# Designing a minibinder against a UPF0175 family protein

The target was a UPF0175 family protein, or possibly one domain of it, from a Candidatus Woesearchaeota archaeon. The site lay toward its C-terminus, across helices and loops that mix hydrophobic and basic side chains.

Target sequence: MILNPDMTERISIRISSDMKEELKNYAKDKKLGQTSEAARKLLLIGLEDWSKERAVDLLSKGVITLSRAAEIAKISIWEFSDIIKQRGIVWIRKDKSFKDDLKFRF

Starting binder, 68 residues: SEKKKKSLLKFIYTQALLGGIDIEEVIEEMGPAFKRFGLNPKAMPKTKDDAEKELEALIKAGKAAKKQ

Backbone model:
């Protein structure tokens, strides 16, 4: 399968009237012309947050390296390490090799 | 950049201590990288307890910055 970044797809969802009103408020606050733009922006934010949270979870469980976690989070290893640092997460464990994190970046 | 690599190396060092890896093993595994970037292991935390204190200070600083 080849993904063209210029290709767009459509999804249709049914939302509550309360949620639609919140989308209108968001669009007005962010000076977006349409509620569809508000919805798309909020979906992007949610997907980015989900990707970061998944990367953090996998790293904390010891199943991936720091480098791989940064790739999953779709941010630089420097930005990702700041997140880990701020959250106080310890990912290096006695029963797992940390050499892979050293070898790849240094 | 070299500055970012130095910062990441120091972070990994501290994390290895927090994770319970013996300081002798940490120095052995990371020594070549420290030498390459001109870093001194003596400037680093020497015990897990010191690394824990450093981590706690980092978290407090992050929380204070968010309130500001």
């Amino acid at each position: 399968m080849i993904l063209n970044p210029d290709m767009t797809e459509r999804i249709s969802i049914r939302i509550s009237s309360d949620m639609k009103e919140e989308l209108k408020n968001y669009a007005k606050d962010k000076k977006l012309g349409q509620t569809s733009e508000a919805a798309r922006k909020l979906l992007l934010i949610g997907l980015e947050d989900w990707s970061k949270e998944r990367a953090v979870d996998l790293l904390s469980k010891g199943v991936i390296t720091l480098s791989r976690a940064a790739e999953i989070a779709k941010i630089s290893i420097w930005e990702f390490s700041d997140i880990i640092k701020q959250r106080g997460i310890v990912w290096i464990r006695k029963d797992k090799s940390f050499k892979d994190d050293l070898k790849f970046r240094f | 950049s070299e500055k970012k690599k130095k910062s990441l190396l120091k972070f990994i060092y501290t994390q290895a201590l927090l994770g319970g890896i013996d300081i002798e093993e940490v120095i052995e595994e990371m020594g070549p990288a420290f030498k390459r970037f001109g870093l001194n292991p003596k400037a680093m935390p020497k015990t897990k307890d010191d690394a824990e204190k450093e981590l706690e200070a980092l978290i407090k600083a992050g929380k204070a910055a968010k309130k500001q």

All structures and outcomes here were computed, with none measured in an assay. Each mutant was made from and compared with the template, meaning the best design up to that point.

## 1. K4A and K5R

The pair K4A and K5R was predicted to leave binding unchanged. These mutations removed one positive charge from binder helix 1 and reshaped its neighbour. Neither the starting design nor the mutant could be placed reliably on the target, and the pair was dropped.

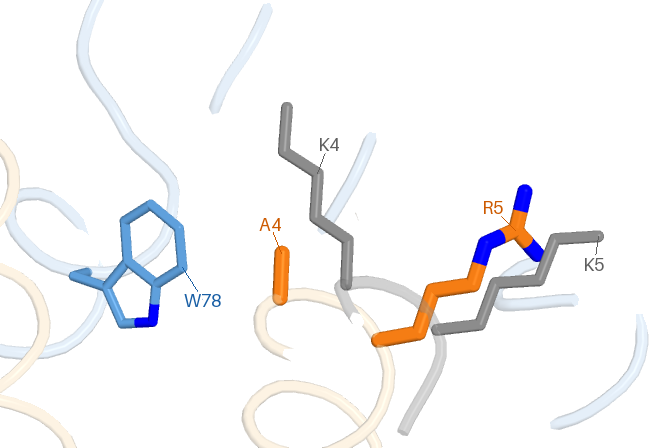
K4A and K5R near target W78, with the old binder laid onto the new pose, old side chains in gray, new ones in orange and target residues in blue. Dashes in these pictures mark polar contacts in a single prediction; the discussion ignores those that don't recur across predictions.

## 2. R36I

The R36I mutant looked neither better nor worse than the template in the prediction. Exchanging a charge for a branched hydrophobic group in binder helix 2 left the pose uncertain, so arginine stayed.

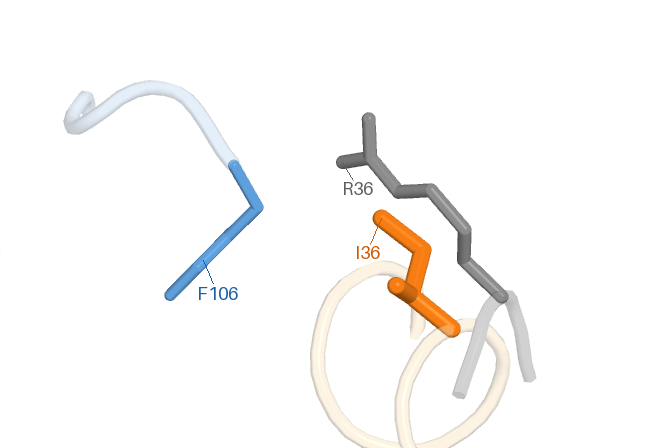
R36I near target F106, with the old binder laid onto the new pose.

## 3. I12K

I12K appeared to have no effect on predicted binding and was set aside. It put a charge in place of a hydrophobic side chain on binder helix 1, but without a dependable pose this revealed little about the position.

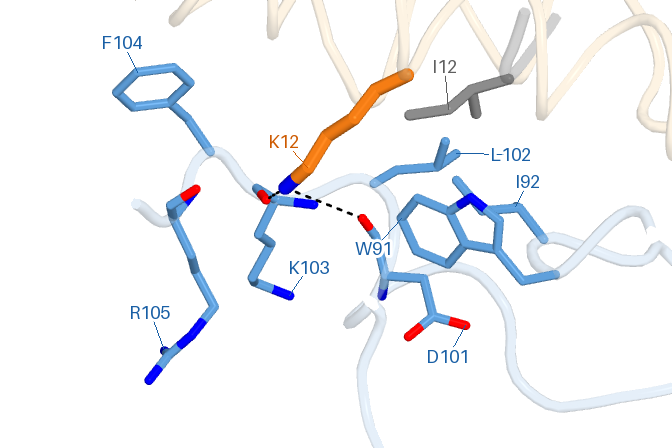
I12K with target W91, I92 and D101 through R105.

## 4. Q15N

Q15N was predicted to improve binding, and this mutant became the template. The previously unplaced binder now adopted a defined pose. Its N15, on helix 1, hydrogen-bonded to the backbone of target I89, W91 and I92 and rested against target V90, W91 and I92. Asparagine is one methylene shorter than glutamine, which probably set its amide at a suitable distance from the exposed loop backbone.

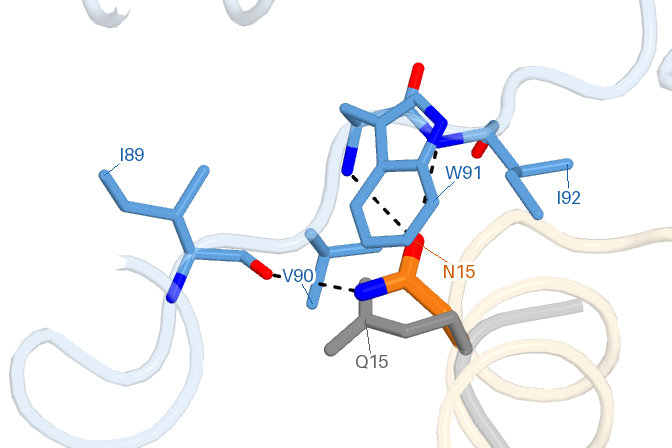
Q15N with target I89, V90, W91 and I92.

## 5. F37V

The F37V mutant was modelled as binding about as well as the template and was not kept. F37 on binder helix 2 had touched target F106, whereas the smaller valine made no lasting contact. That aromatic contact therefore seemed dispensable.

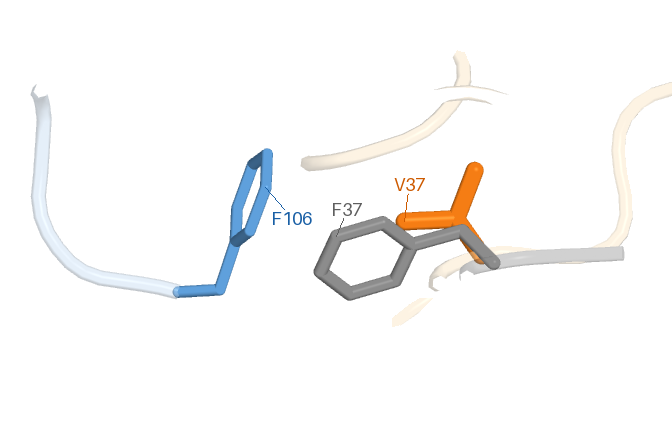
F37V beside target F106.

## 6. I12V and L55F

Together, I12V and L55F made no apparent difference to computed binding, and the template stood. Binder V12 retained isoleucine's contacts with target W91 and L102 and added I92. On binder helix 3, F55 lay against target G88 as leucine had. Nearby contacts were traded, with binder L8 gaining target F106 and binder A16 losing target F98.

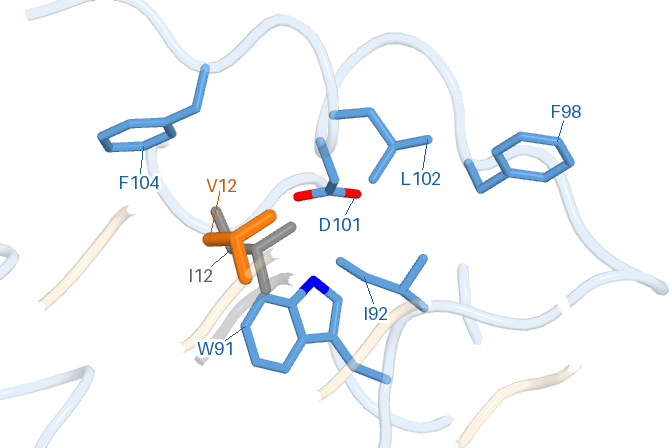
I12V with target W91, I92, F98, D101, L102 and F104.

## 7. G19A

G19A was expected to leave binding as it was, so glycine remained. At the end of binder helix 1, G19 had formed a backbone-to-backbone hydrogen bond with target K94. Alanine instead leaned on target I92 and R93, perhaps an even exchange.

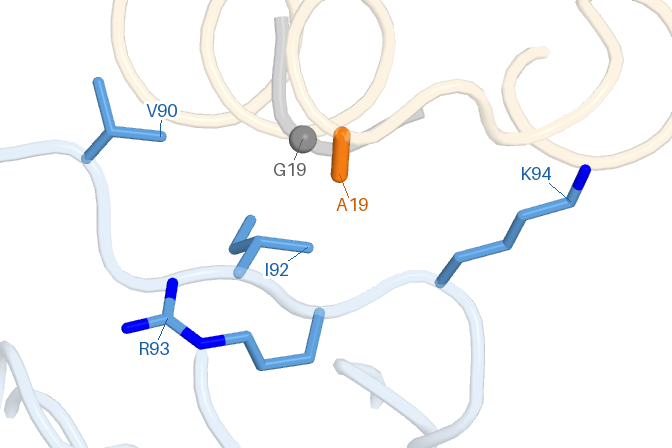
G19A with target V90, I92, R93 and K94.

## 8. L9K and A16Y

The L9K and A16Y mutant looked like a far worse binder in the prediction and was discarded. On binder helix 1, L9 had contacted target F106, and A16 had sat against target I92 and F98. The mutant had no reliable placement at all. A charge against an aromatic ring, a bulky tyrosine in an alanine's space, or both could have been responsible.

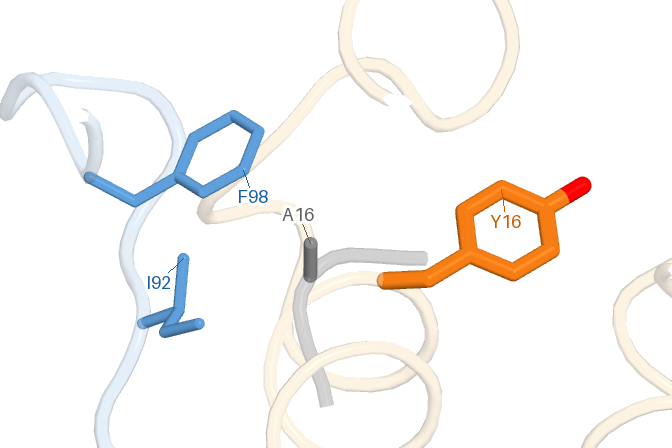
A16Y near target I92 and F98, with the mutant laid onto the template's pose.

## 9. F11R

F11R appeared not to alter predicted binding and was not adopted. F11 on binder helix 1 had nestled against target I84, K85 and W91. Arginine kept only the K85 contact, and binder S7 lost its hydrogen bond to that lysine. The contacts did not explain this tolerance, though arginine's long side chain may have partly stood in for the ring.

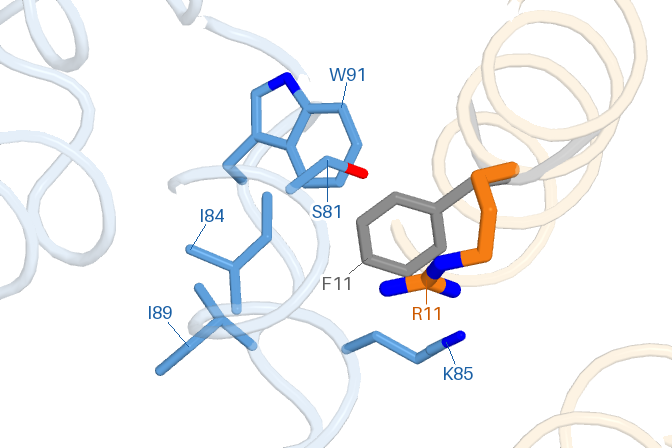
F11R with target S81, I84, K85, I89 and W91.

## 10. L18I

L18I was computed to be neutral for binding, and leucine stayed. Both isomers met target V90 from binder helix 1, suggesting that this hydrophobic contact was insensitive to where the side chain branched.

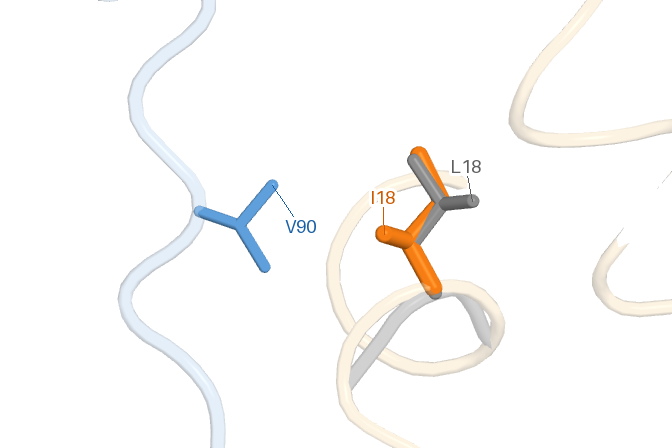
L18I beside target V90.

## 11. L55F

The L55F mutant looked like a better binder in the prediction and became the template. Leucine had reached only target G88, while phenylalanine also covered V90. A broad ring plausibly suited the surface left open by a glycine. Binder L8 also gained target F106, and binder I21 shifted from target I92 to R93 and K94. Since L55F with I12V had been neutral on the same template, the smaller valine had probably cancelled the benefit.

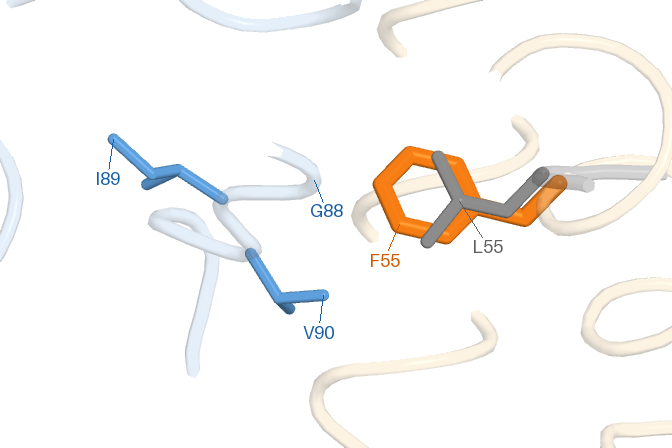
L55F with target G88, I89 and V90.

## 12. L58I and I59V

L58I with I59V was predicted to strengthen binding, and both were carried forward. On binder helix 3, L58 had lacked a consistent partner, but I58 reached target K85. V59 preserved isoleucine's contact with target G88. Contacts also changed along binder helix 1, where I12 and A16 gained target F98. The helices may have settled differently, though neither mutation could be credited separately.

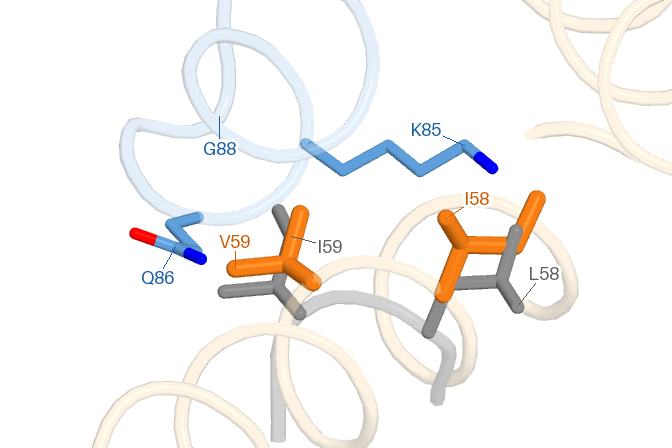
L58I and I59V with target K85, Q86 and G88.

## 13. F11D

F11D appeared to impair predicted binding severely and was rejected. Aspartate formed a salt bridge with target K85 but gave up the ring's contacts with target I84 and W91. Binder S7 lost its hydrogen bond to target K85, and binder I12 lost target W91. Because arginine had been tolerated on an earlier template, the likely problem was a short, negative side chain beside a hydrophobic patch, more than the missing ring itself.

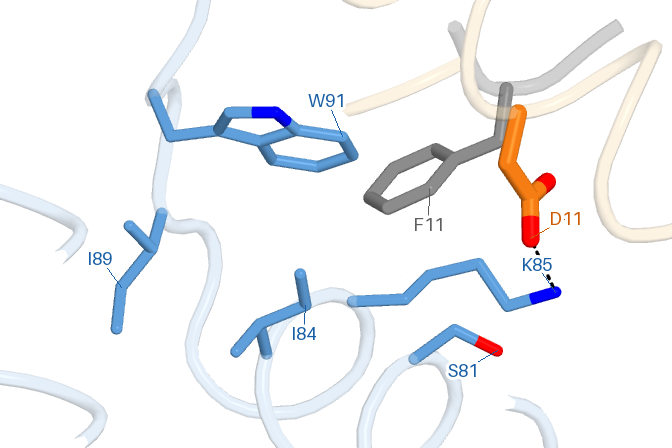
F11D with target S81, I84, K85, I89 and W91.

## 14. K10R

K10R was predicted to leave binding alone and was not retained. Neither side chain engaged the target steadily from this position on binder helix 1, and the charge was conserved.

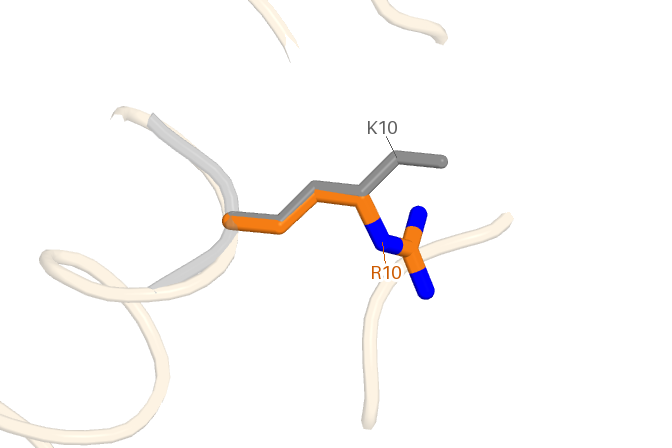
K10R, with no target residue close enough to be drawn.

## 15. G20K

The G20K mutant was modelled as a much poorer binder, so glycine stayed. G20, in the loop after binder helix 1, had only grazed target K94, yet with lysine the complex lost its defined pose. The turn may have needed backbone angles accessible to glycine, or the new charge may have been repelled by target R93 and K94.

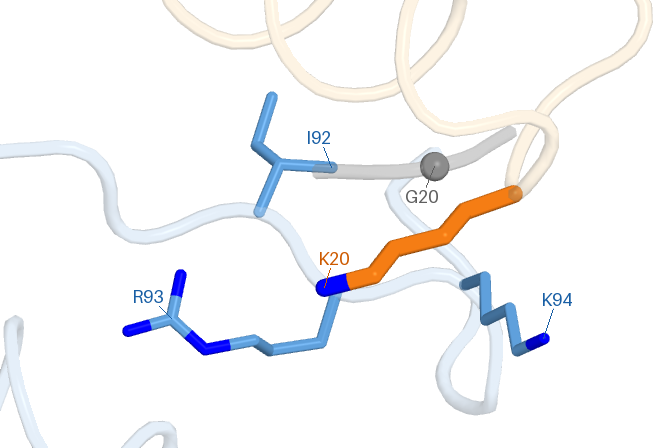
G20K near target I92, R93 and K94, with the mutant laid onto the template's pose.

## 16. F11T and E29K

F11T with E29K appeared to weaken computed binding, and both were dropped. Binder T11 held target W91 but lost I84 and K85. On binder helix 2, K29 kept glutamate's contact with target F98 but lost K99. Either reduced hydrophobic coverage or a charge reversal beside a target lysine could have accounted for the decline.

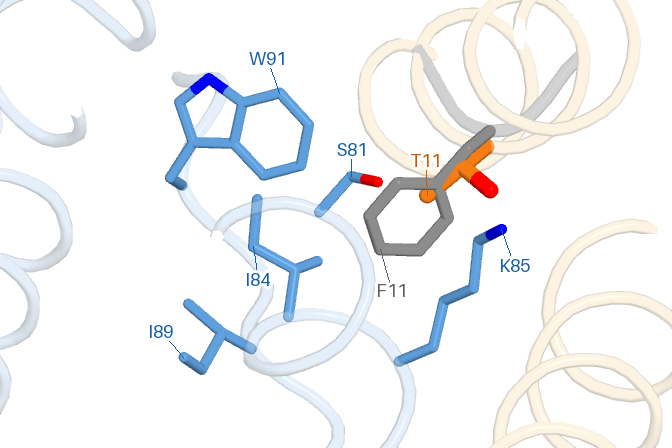
F11T with target S81, I84, K85, I89 and W91.

## 17. F37N and G62A

F37N with G62A was expected to improve binding, and the pair entered the template. Binder N37 still touched target F106. On binder helix 3, G62 had merely brushed target Q86, whereas alanine sat against K85 and Q86. Binder N15 also regained a hydrogen bond to the target I92 backbone that had lapsed in mutant 12. Alanine may have filled a gap and steadied its helix, but it was never tested alone.

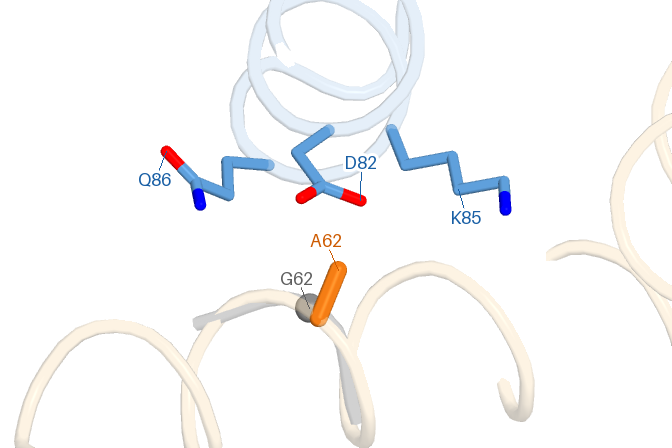
G62A with target D82, K85 and Q86.

## 18. E25Q

The E25Q mutant looked equivalent to the template in predicted binding and was left behind. Both side chains lay against target F98 from binder helix 2, so this contact probably did not depend on charge.

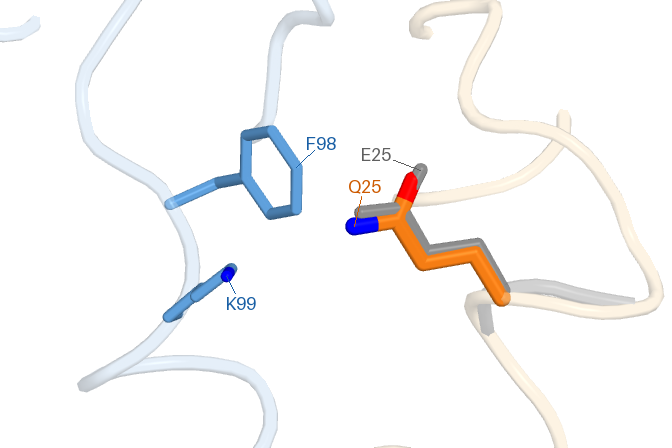
E25Q with target F98 and K99.

## 19. N15F

N15F appeared to damage predicted binding heavily, and asparagine was retained. Phenylalanine could not replace the amide's hydrogen bonds to the backbone of target I89, W91 and I92, and no trustworthy pose remained. Together with the glutamine result, this suggested that the position needed both polarity and a short reach.

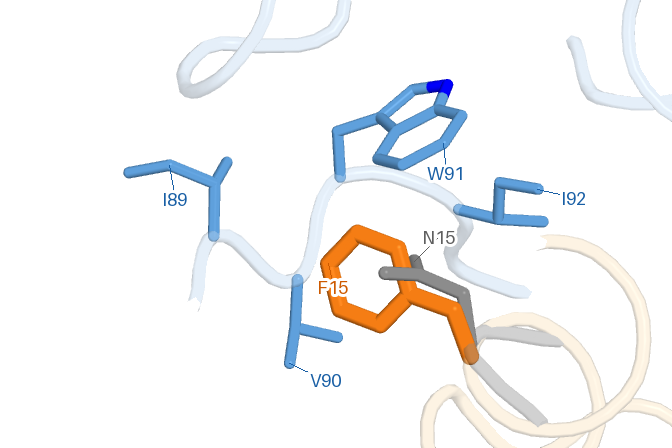
N15F near target I89, V90, W91 and I92, with the mutant laid onto the template's pose.

## The best design and what the predictions favored

Mutant 17 was the best overall and was predicted to bind far better than the starting design, with a confidently modelled interface. It carried Q15N, F37N, L55F, L58I, I59V and G62A.

Final sequence: SEKKKKSLLKFIYTNALLGGIDIEEVIEEMGPAFKRNGLNPKAMPKTKDDAEKEFEAIVKAAKAAKKQ

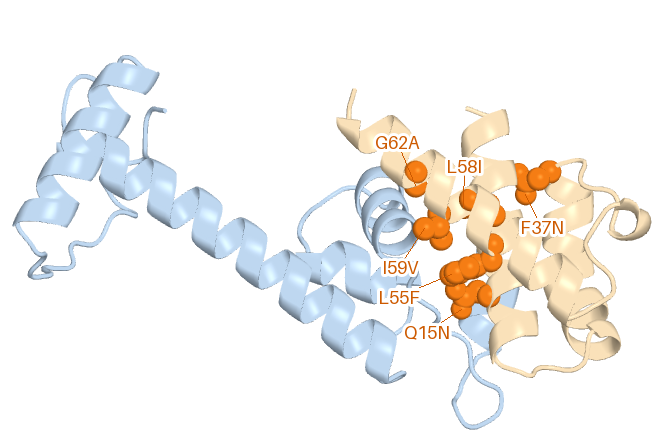
The whole final complex, with the target in pale blue, the binder in pale orange and side chains that differ from the start as orange spheres.

Above all, the predictions favored asparagine at binder position 15, bonded to the backbone of the target loop from I89 to I92. Hydrophobic binder residues L8, L9, F11 and I12 lay along the same helix, together covering target W78, I84, W91, L102, F104 and F106. On binder helix 3, the favored residues were an aromatic at 55 over target G88 and V90 and, as parts of paired mutations, branched side chains at 58 and 59 and alanine at 62. Binder E29 supplied salt bridges to target K99 and K103 in the final model.

The predictions disfavored a longer or aromatic side chain at binder position 15, aspartate at 11 despite its salt bridge, and lysine in place of glycine at 20. They also argued against combining L9K with A16Y, or F11T with E29K.